Reading a minibinder's interface, one mutation at a time

The target is a DUF4123 domain-containing protein from Myxococcus. Its binding site spans exposed strands and the helices and loops around them, mixing hydrophobic patches with charged side chains. A 69-residue minibinder meets this surface with a long N-terminal loop, a pair of strands and a helix.

Target sequence: MSPRARHLSALLWAAPEEGSPPLERYALLDAAREPRVYSLIRWEPAASCLYEGRIPAELAEVAPYLVRLRPDAPLLGELLGTGWGRAWGLYVEAPVAPELLRRHFRRFLKVQDERGKRLYFRYYDPRVLRTYLPTCNAEELQFVFGPVRSFLMEDEEGSSLLRFSLRDGELLLQRVPLLADTVAA

Starting binder: MRLKYLDPVAKFGGRKVNYLYAKDGKLVISPPVTVKDSDEDLDEDSDEDLDKLEQKMILLFLLWLRKNF

Predicted structure:
């Protein structure tokens, strides 16, 4: 892996504080971004579509997916390397099983704004979620986070990791500058 | 922005659908996506999250997004 990708992997699997519940790591992946995203997902047994039921292949190829990650997952190198900065998705730390987390995320696919307009909410796109979270009040933060400990994603340039978490009911944003990827530059 | 979260099996009913996405660092509501009436747009007895009309509207919008963003 490149220096940036190794740095990201170290940040994603940093040990939690002693005595904390074990954390699982997940990716939320947006197959609509590029055809390569679905090609990684289709062979990943830990991936599940956020849509319920049987969907046609055309829709499955552009759907959002939840993927439980292990440090040695085959797709991880490409996600943190080629995909970083291209809005392929974002990452989640949570002390819960994938089935519970999937149920949580399905609650936000369809929303309504204050004017009553019905919207498909693309929270699994880092460009959307990093913009939305700072606008949330405490009640909205509690709903969006639910069992989630942290959301992790690229900043606009792909040069930093953004870590969003809750502290005393308030949004905490930690920004970690990444090592440069001199081969990609 | 204030959002009310809806049941994932809720049908959006109408022929117009909007998406909340991001452009230039701001949240943007898409132009509405409208699907032409057809015999297939009335299939609503599925237990799936998305009826066939919604699936067509989502697919059209996502293809547009891929092309333009």
């Amino acid at each position: 892996m490149s220096p940036r990708a190794r740095h990201l992997s170290a940040l994603l699997w940093a040990a939690p504080e002693e005595g904390s519940p074990p954390l699982e790591r997940y990716a939320l992946l947006d197959a609509a971004r590029e055809p390569r995203v679905y090609s990684l997902i289709r062979w990943e047994p830990a991936a599940s579509c956020l849509y319920e039921g049987r969907i046609p292949a055309e829709l499955a190829e552009v759907a959002p997916y939840l993927v439980r990650l292990r440090p040695d997952a085959p797709l991880l190198g490409e996600l943190l390397g080629t995909g970083w900065g291209r809005a392929w998705g974002l990452y989640v730390e949570a002390p819960v099983a994938p089935e519970l987390l999937r149920r949580h995320f399905r609650r936000f696919l369809k929303v309504q704004d204050e004017r009553g307009k019905r919207l498909y909410f693309r929270y699994y796109d880092p460009r959307v979620l990093r913009t939305y979270l700072p606008t949330c009040n405490a009640e909205e933060l509690q709903f969006v986070f639910g069992p989630v400990r942290s959301f992790l994603m690229e900043d606009e340039e792909g040069s930093s990791l953004l870590r969003f978490s809750l502290r005393d009911g308030e949004l905490l944003l930690q920004r970690v500058p990444l090592l440069a990827d001199t081969v990609a530059a | 922005m204030r959002l009310k979260y809806l049941d994932p099996v809720a049908k959006f009913g109408g022929r117009k659908v909007n998406y909340l996405y991001a452009k230039d660092g701001k949240l943007v509501i898409s132009p509405p996506v409208t699907v032409k009436d057809s015999d297939e747009d009335l299939d609503e007895d599925s237990d799936e999250d998305l009826d066939k009309l919604e699936q067509k509207m989502i697919l059209l919008f996502l293809l547009w997004l891929r092309k333009n963003f």

All structures and effects here come from computation, with nothing measured by experiment. Each design is compared with the parent, meaning the best design so far.

The first design carries L20R, in the binder's first strand. Think of it as a downgrade to predicted binding. Leu20 pairs its backbone with the target's Tyr120 and rests its side chain against Phe121. With arginine, the binder cannot be placed reliably, perhaps because a charge is costly to bury against this hydrophobic patch. The parent keeps leucine.

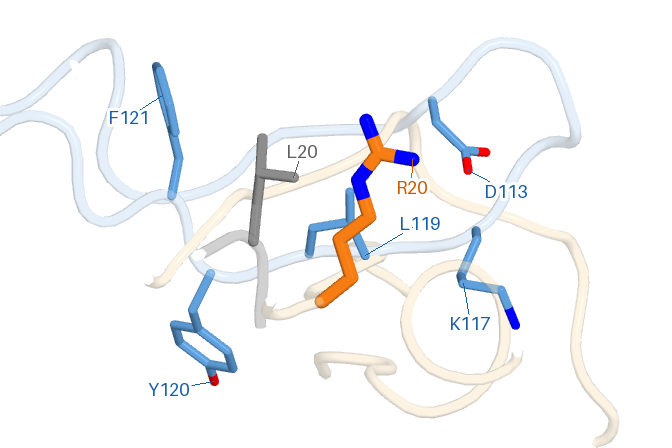
L20R laid onto the parent's pose near target Leu119, Tyr120 and Phe121, with the old side chain gray, the new one orange and target residues blue. Throughout, dashed lines are the polar contacts of just the one model drawn; a bond that most other predictions lack is treated as absent in the text.

The K4D variant is predicted to underperform the parent. Lys4, in the binder's N-terminal loop, makes a backbone hydrogen bond with the target's Gln112. Aspartate could in principle do the same, yet the variant's binding mode is uncertain. The contacts do not explain the loss, and lysine stays.

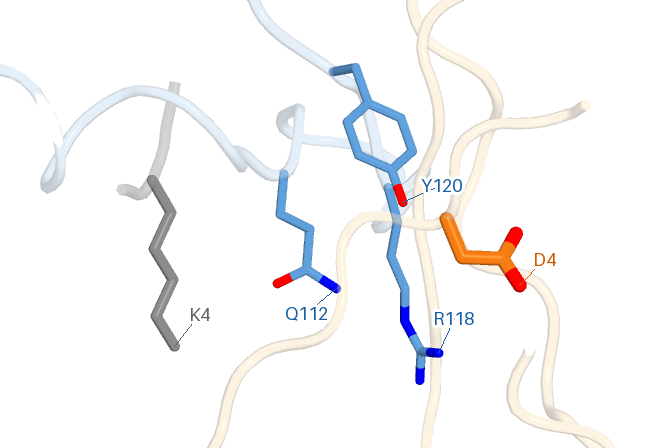
K4D laid onto the parent's pose, beside target Gln112, Arg118 and Tyr120.

The model suggests that E54K, in the binder's helix, leaves affinity lower than before. Glu54 forms a salt bridge with the target's Lys110 and a hydrogen bond with its Tyr120. No dependable complex emerges for the variant, but reversing the charge would plausibly turn attraction to Lys110 into repulsion. Glutamate is retained.

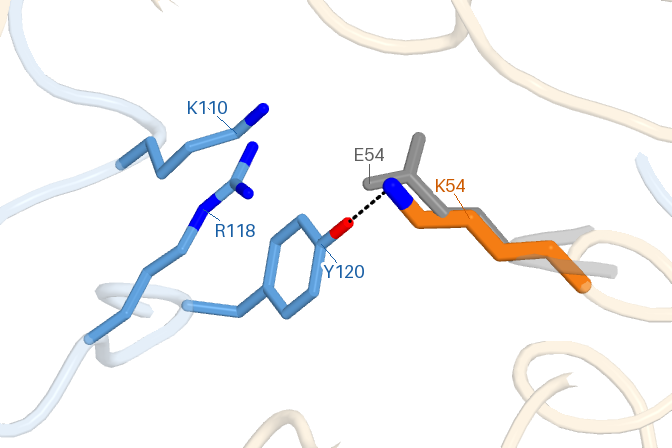
E54K with target Lys110, Arg118 and Tyr120.

Here's the takeaway for L59K: predicted binding holds steady. Leu59, further along the binder's helix, lies against the target's Glu58, and lysine does likewise. The opposite charges might suggest a salt bridge, but none appears in the model. The parent is unchanged.

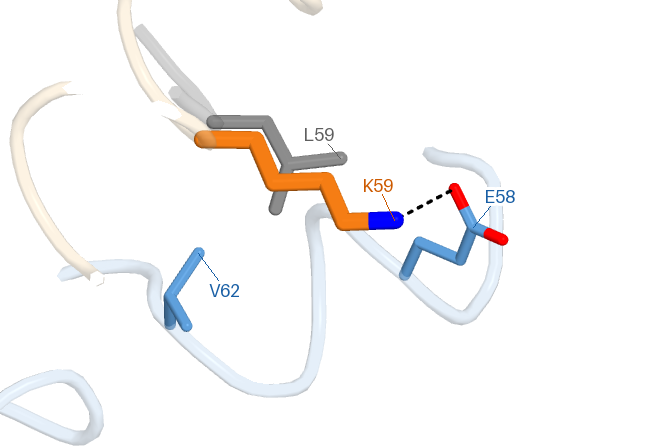
L59K beside target Glu58 and Val62.

For Y5I, computed affinity is similar to the parent's. Tyr5 in the binder's loop sits against the target's Phe108, Val111 and Phe143 and hydrogen bonds to Tyr132. Isoleucine stays with those phenylalanines and touches target Arg107, but gives up Val111 and the hydrogen bond. Nearby, the backbone of binder Leu3 gains a hydrogen bond to target Glu140. Gains and losses may cancel, and the mutation is not kept.

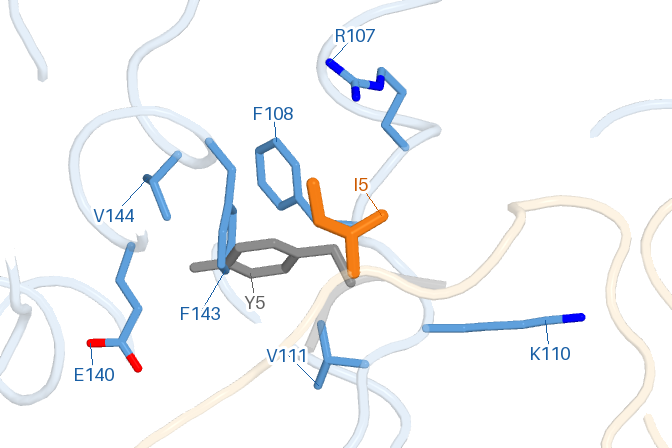
Y5I among target Arg107, Phe108, Val111 and Phe143.

When introduced into the binder's first strand, A22Y has little effect on predicted binding. Ala22 touches the target's Arg127 and Val128, and the much larger tyrosine finds only the same partners. There seems to be room for a ring here but no reward for it, so alanine remains.

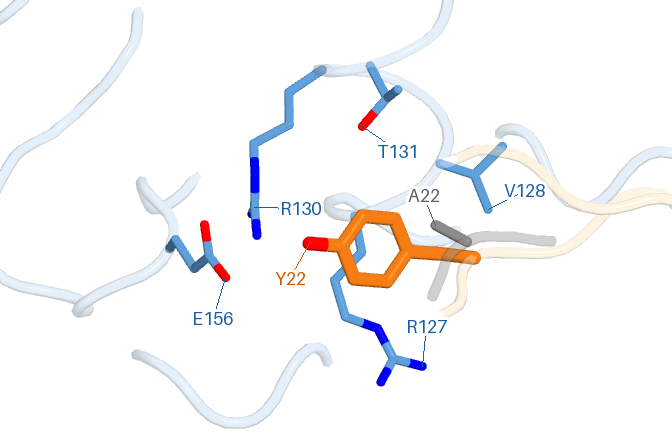
A22Y near target Arg127, Val128 and Thr131.

Think of R2L, near the binder's N-terminus, as a step down in modelled binding. Arg2 forms a salt bridge with the target's Glu140, hydrogen bonds to the backbone of Thr135 and lies against Glu114. Leucine's side chain offers neither charge nor hydrogen bond donors to this acidic corner, which may be why the variant has no convincing placement. It is set aside.

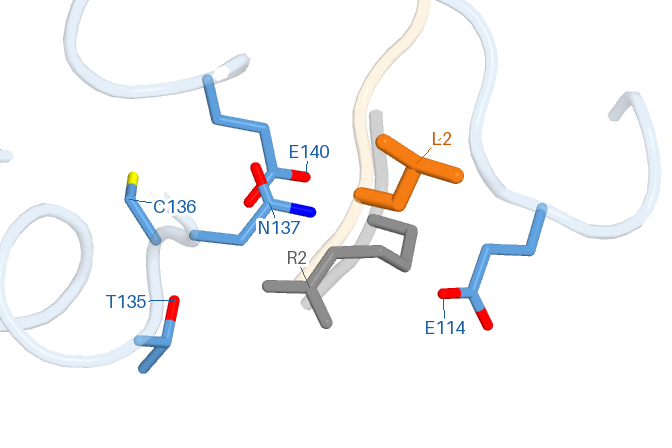
R2L with target Glu114, Thr135 and Glu140.

The L50G variant's predicted binding parallels the parent's. Leu50, early in the binder's helix, touches the target's Tyr51, while glycine makes no lasting contact. Binder Asp49 also loses its hold on target Glu52 and Arg106. In exchange, binder Glu54 settles against target Tyr120, and the backbone of binder Phe69 bonds to target Arg127. Either these compensate or the lost contacts matter little. The parent stands.

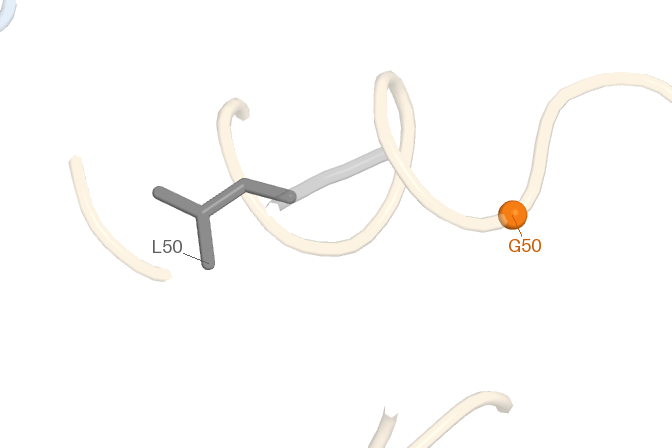
L50G with the old binder laid onto the new pose, and no target residue near enough to draw.

The model suggests that Y5F leaves affinity higher than before. Removing the hydroxyl from binder Tyr5 costs the hydrogen bond to the target's Tyr132, but the ring keeps Phe108, Val111 and Phe143 and now also reaches Phe121 and Val144. Elsewhere, binder Asn18 leaves target Lys117, and binder Phe69 trades a backbone bond to target Arg33 for contact with Arg127.

This hydrophobic pocket appears to prefer a fully nonpolar ring. Isoleucine also lacks the hydroxyl and brings no gain, so size and shape probably matter too. Y5F becomes the parent.

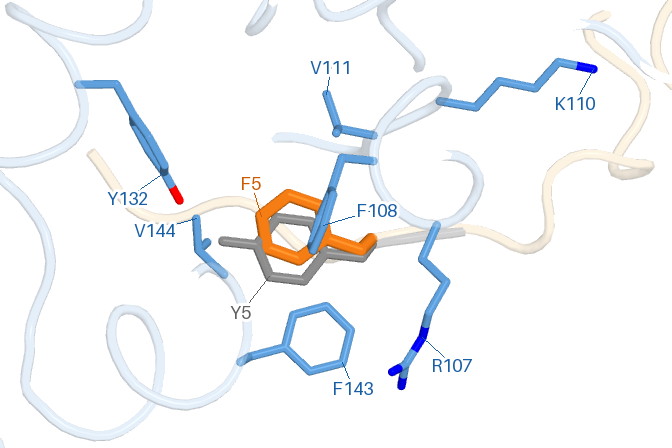
Y5F among target Phe108, Val111, Tyr132, Phe143 and Val144.

The takeaway for Y19F, in the binder's first strand, is that predicted binding improves. In the parent, Tyr19 lies against the target's Tyr120 and Arg122, whereas phenylalanine touches only Tyr120. The gains appear next door: binder Leu20 adds a backbone hydrogen bond with target Arg122 and contact with Leu119, and binder Asn18 returns to target Lys117. Better strand pairing may outweigh what is lost, which includes binder Phe69's contact with target Arg127. Y19F joins Y5F in the parent.

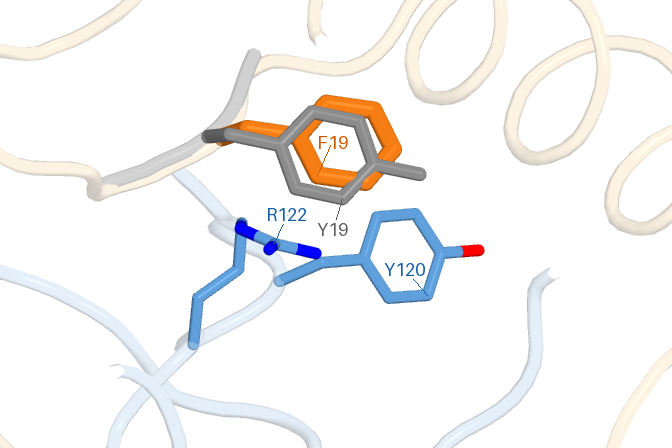
Y19F beside target Tyr120 and Arg122.

For N18K, on the same strand, expected affinity is close to the parent's. Both residues pair their backbone with the target's Tyr120. Asparagine rests against target Lys117, while lysine touches Leu119 and puts its positive charge near that of Lys117, which also loses contact with binder Ile29. Repulsion may offset the new packing, and asparagine stays.

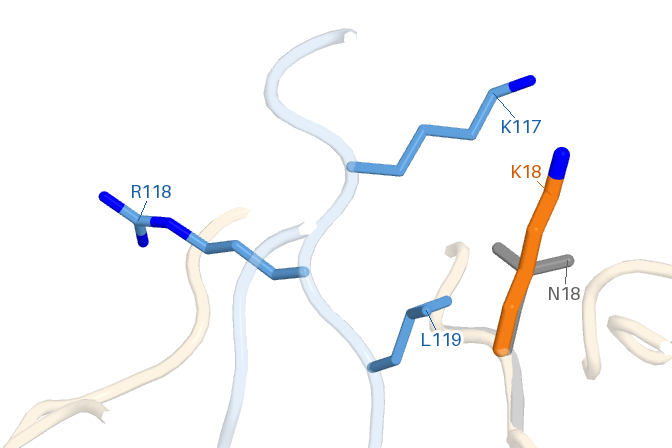
N18K with target Lys117, Arg118 and Leu119.

When introduced into the parent that now carries Y5F and Y19F, R2L impairs predicted binding. Leucine still touches the target's Glu114, and the binder's N-terminal backbone makes new hydrogen bonds to target Thr135 and Glu140. These apparently cannot replace arginine's salt bridge and side-chain hydrogen bond. Arg2 is favored in both backgrounds and is kept.

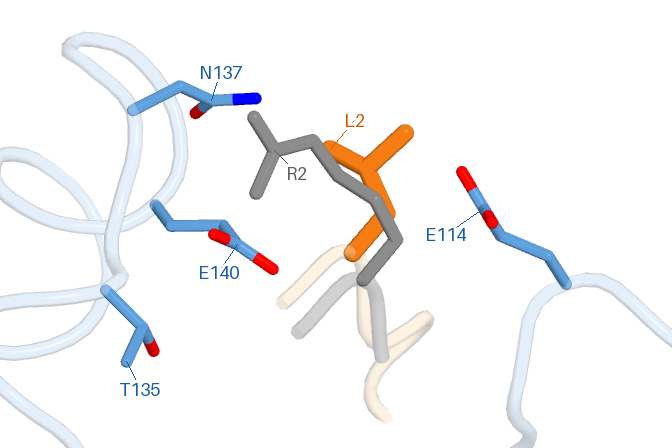
R2L near target Glu114, Thr135, Asn137 and Glu140.

Think of L50F as a neutral mutation for computed binding. Where binder Leu50 touches only the target's Tyr51, phenylalanine also reaches Lys110 and Tyr120, and binder Asp49 gains a backbone bond with target Glu52. Yet glycine, leucine and phenylalanine all fare about alike here, suggesting that this side chain contributes little. The mutation is not carried forward.

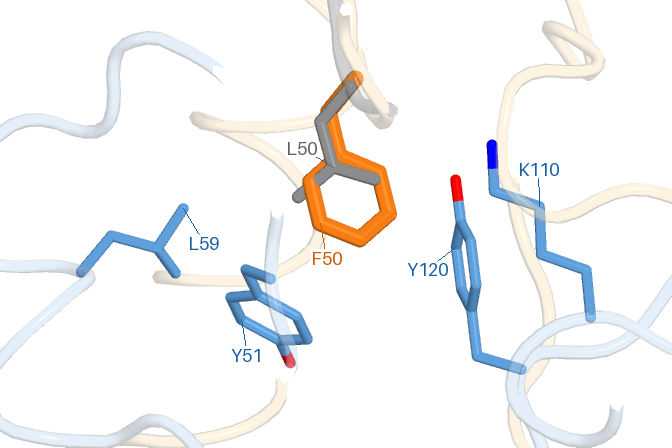
L50F among target Tyr51, Leu59, Lys110 and Tyr120.

The D49N variant roughly matches the parent in predicted binding. Asp49 in the binder's helix looks well connected, with a salt bridge to the target's Arg106 and hydrogen bonds to Glu52 and Lys110. Asparagine keeps no persistent contact at all, so this end of the helix may matter less than its contacts imply. The parent keeps aspartate.

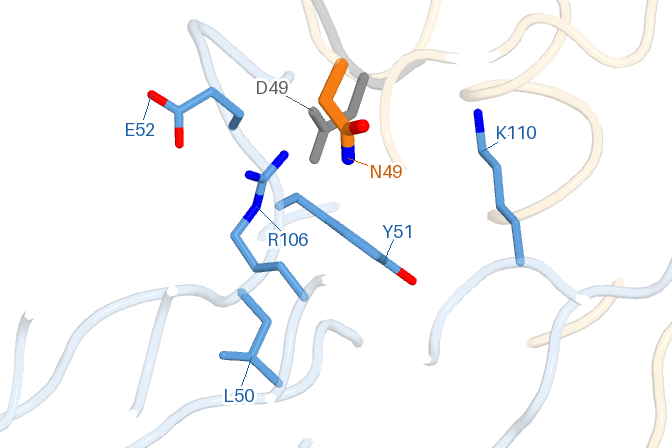
D49N near target Glu52, Arg106 and Lys110.

The model suggests that L62N, in the binder's helix, leaves affinity far higher than before. Leu62 sits against the target's Ala32 and Val62, seemingly a natural home for a hydrophobic residue. Asparagine preserves that packing and adds hydrogen bonds to the target's Tyr51, Arg122 and Val62 backbone. Along the helix, binder Glu54 gains packing against target Tyr120, as does binder Gln55 against target Pro56.

The likely reason is that this pocket holds polar groups that leucine cannot satisfy. An amide of similar size can both donate and accept hydrogen bonds there. L62N is carried into the parent.

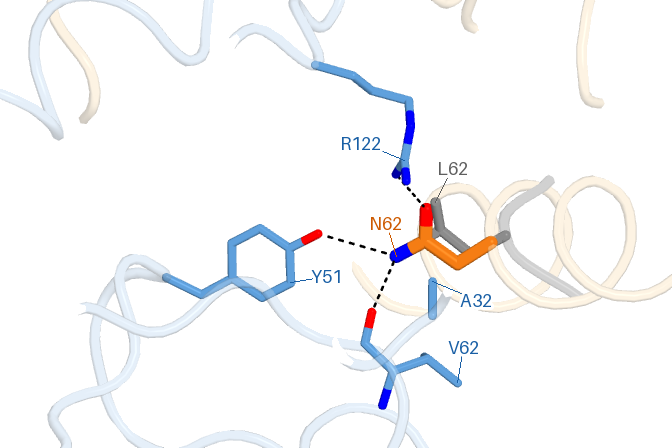
Binder mutation L62N among target Ala32, Tyr51, Val62 and Arg122.

Here's the takeaway for Q55N: modelled binding stays about level. Gln55 in the binder's helix lies against the target's Pro56 and Leu59 and hydrogen bonds to the backbone of Arg54. The shorter asparagine keeps the packing and loses the bond, which therefore seems to add little. Glutamine remains.

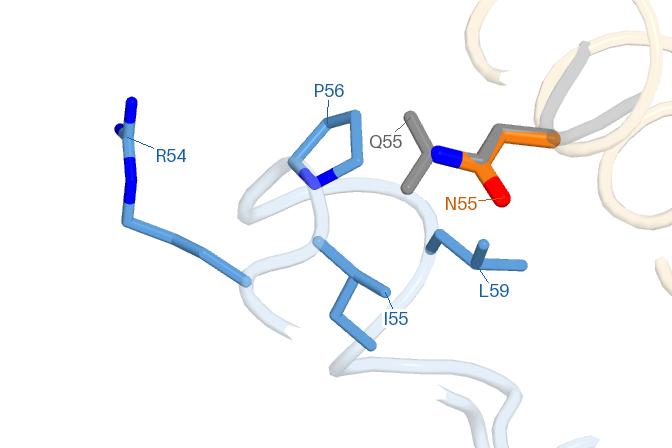
Q55N beside target Arg54, Pro56 and Leu59.

The best design overall combines Y5F, Y19F and L62N, and it is predicted to bind far better than the starting binder.

Final binder: MRLKFLDPVAKFGGRKVNFLYAKDGKLVISPPVTVKDSDEDLDEDSDEDLDKLEQKMILLFNLWLRKNF

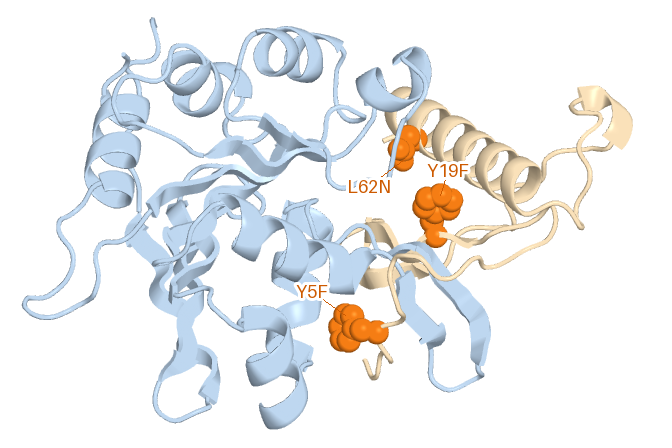
The whole final complex, with the target pale blue, the binder pale orange and the side chains changed by Y5F, Y19F and L62N as orange spheres.

For this target, the predictions favor a nonpolar aromatic ring at binder position 5, filling the pocket around the target's Phe108, Phe121 and Phe143. They favor close backbone pairing with the target's Tyr120 and Arg122, supported by phenylalanine at binder position 19 and hydrophobic leucine at 20. The largest gain comes from a small amide at binder position 62, within hydrogen bonding reach of target Tyr51 and Arg122. Complementary charges also count, with binder Arg2 facing target Glu140 and binder Glu54 facing target Lys110.

In the binder, the predictions argue against leucine at 2, aspartate at 4, arginine at 20 and lysine at 54. Positions 18, 22, 49, 50, 55 and 59 tolerate the substitutions tried, but added bulk or altered charge there brings no expected gain in affinity.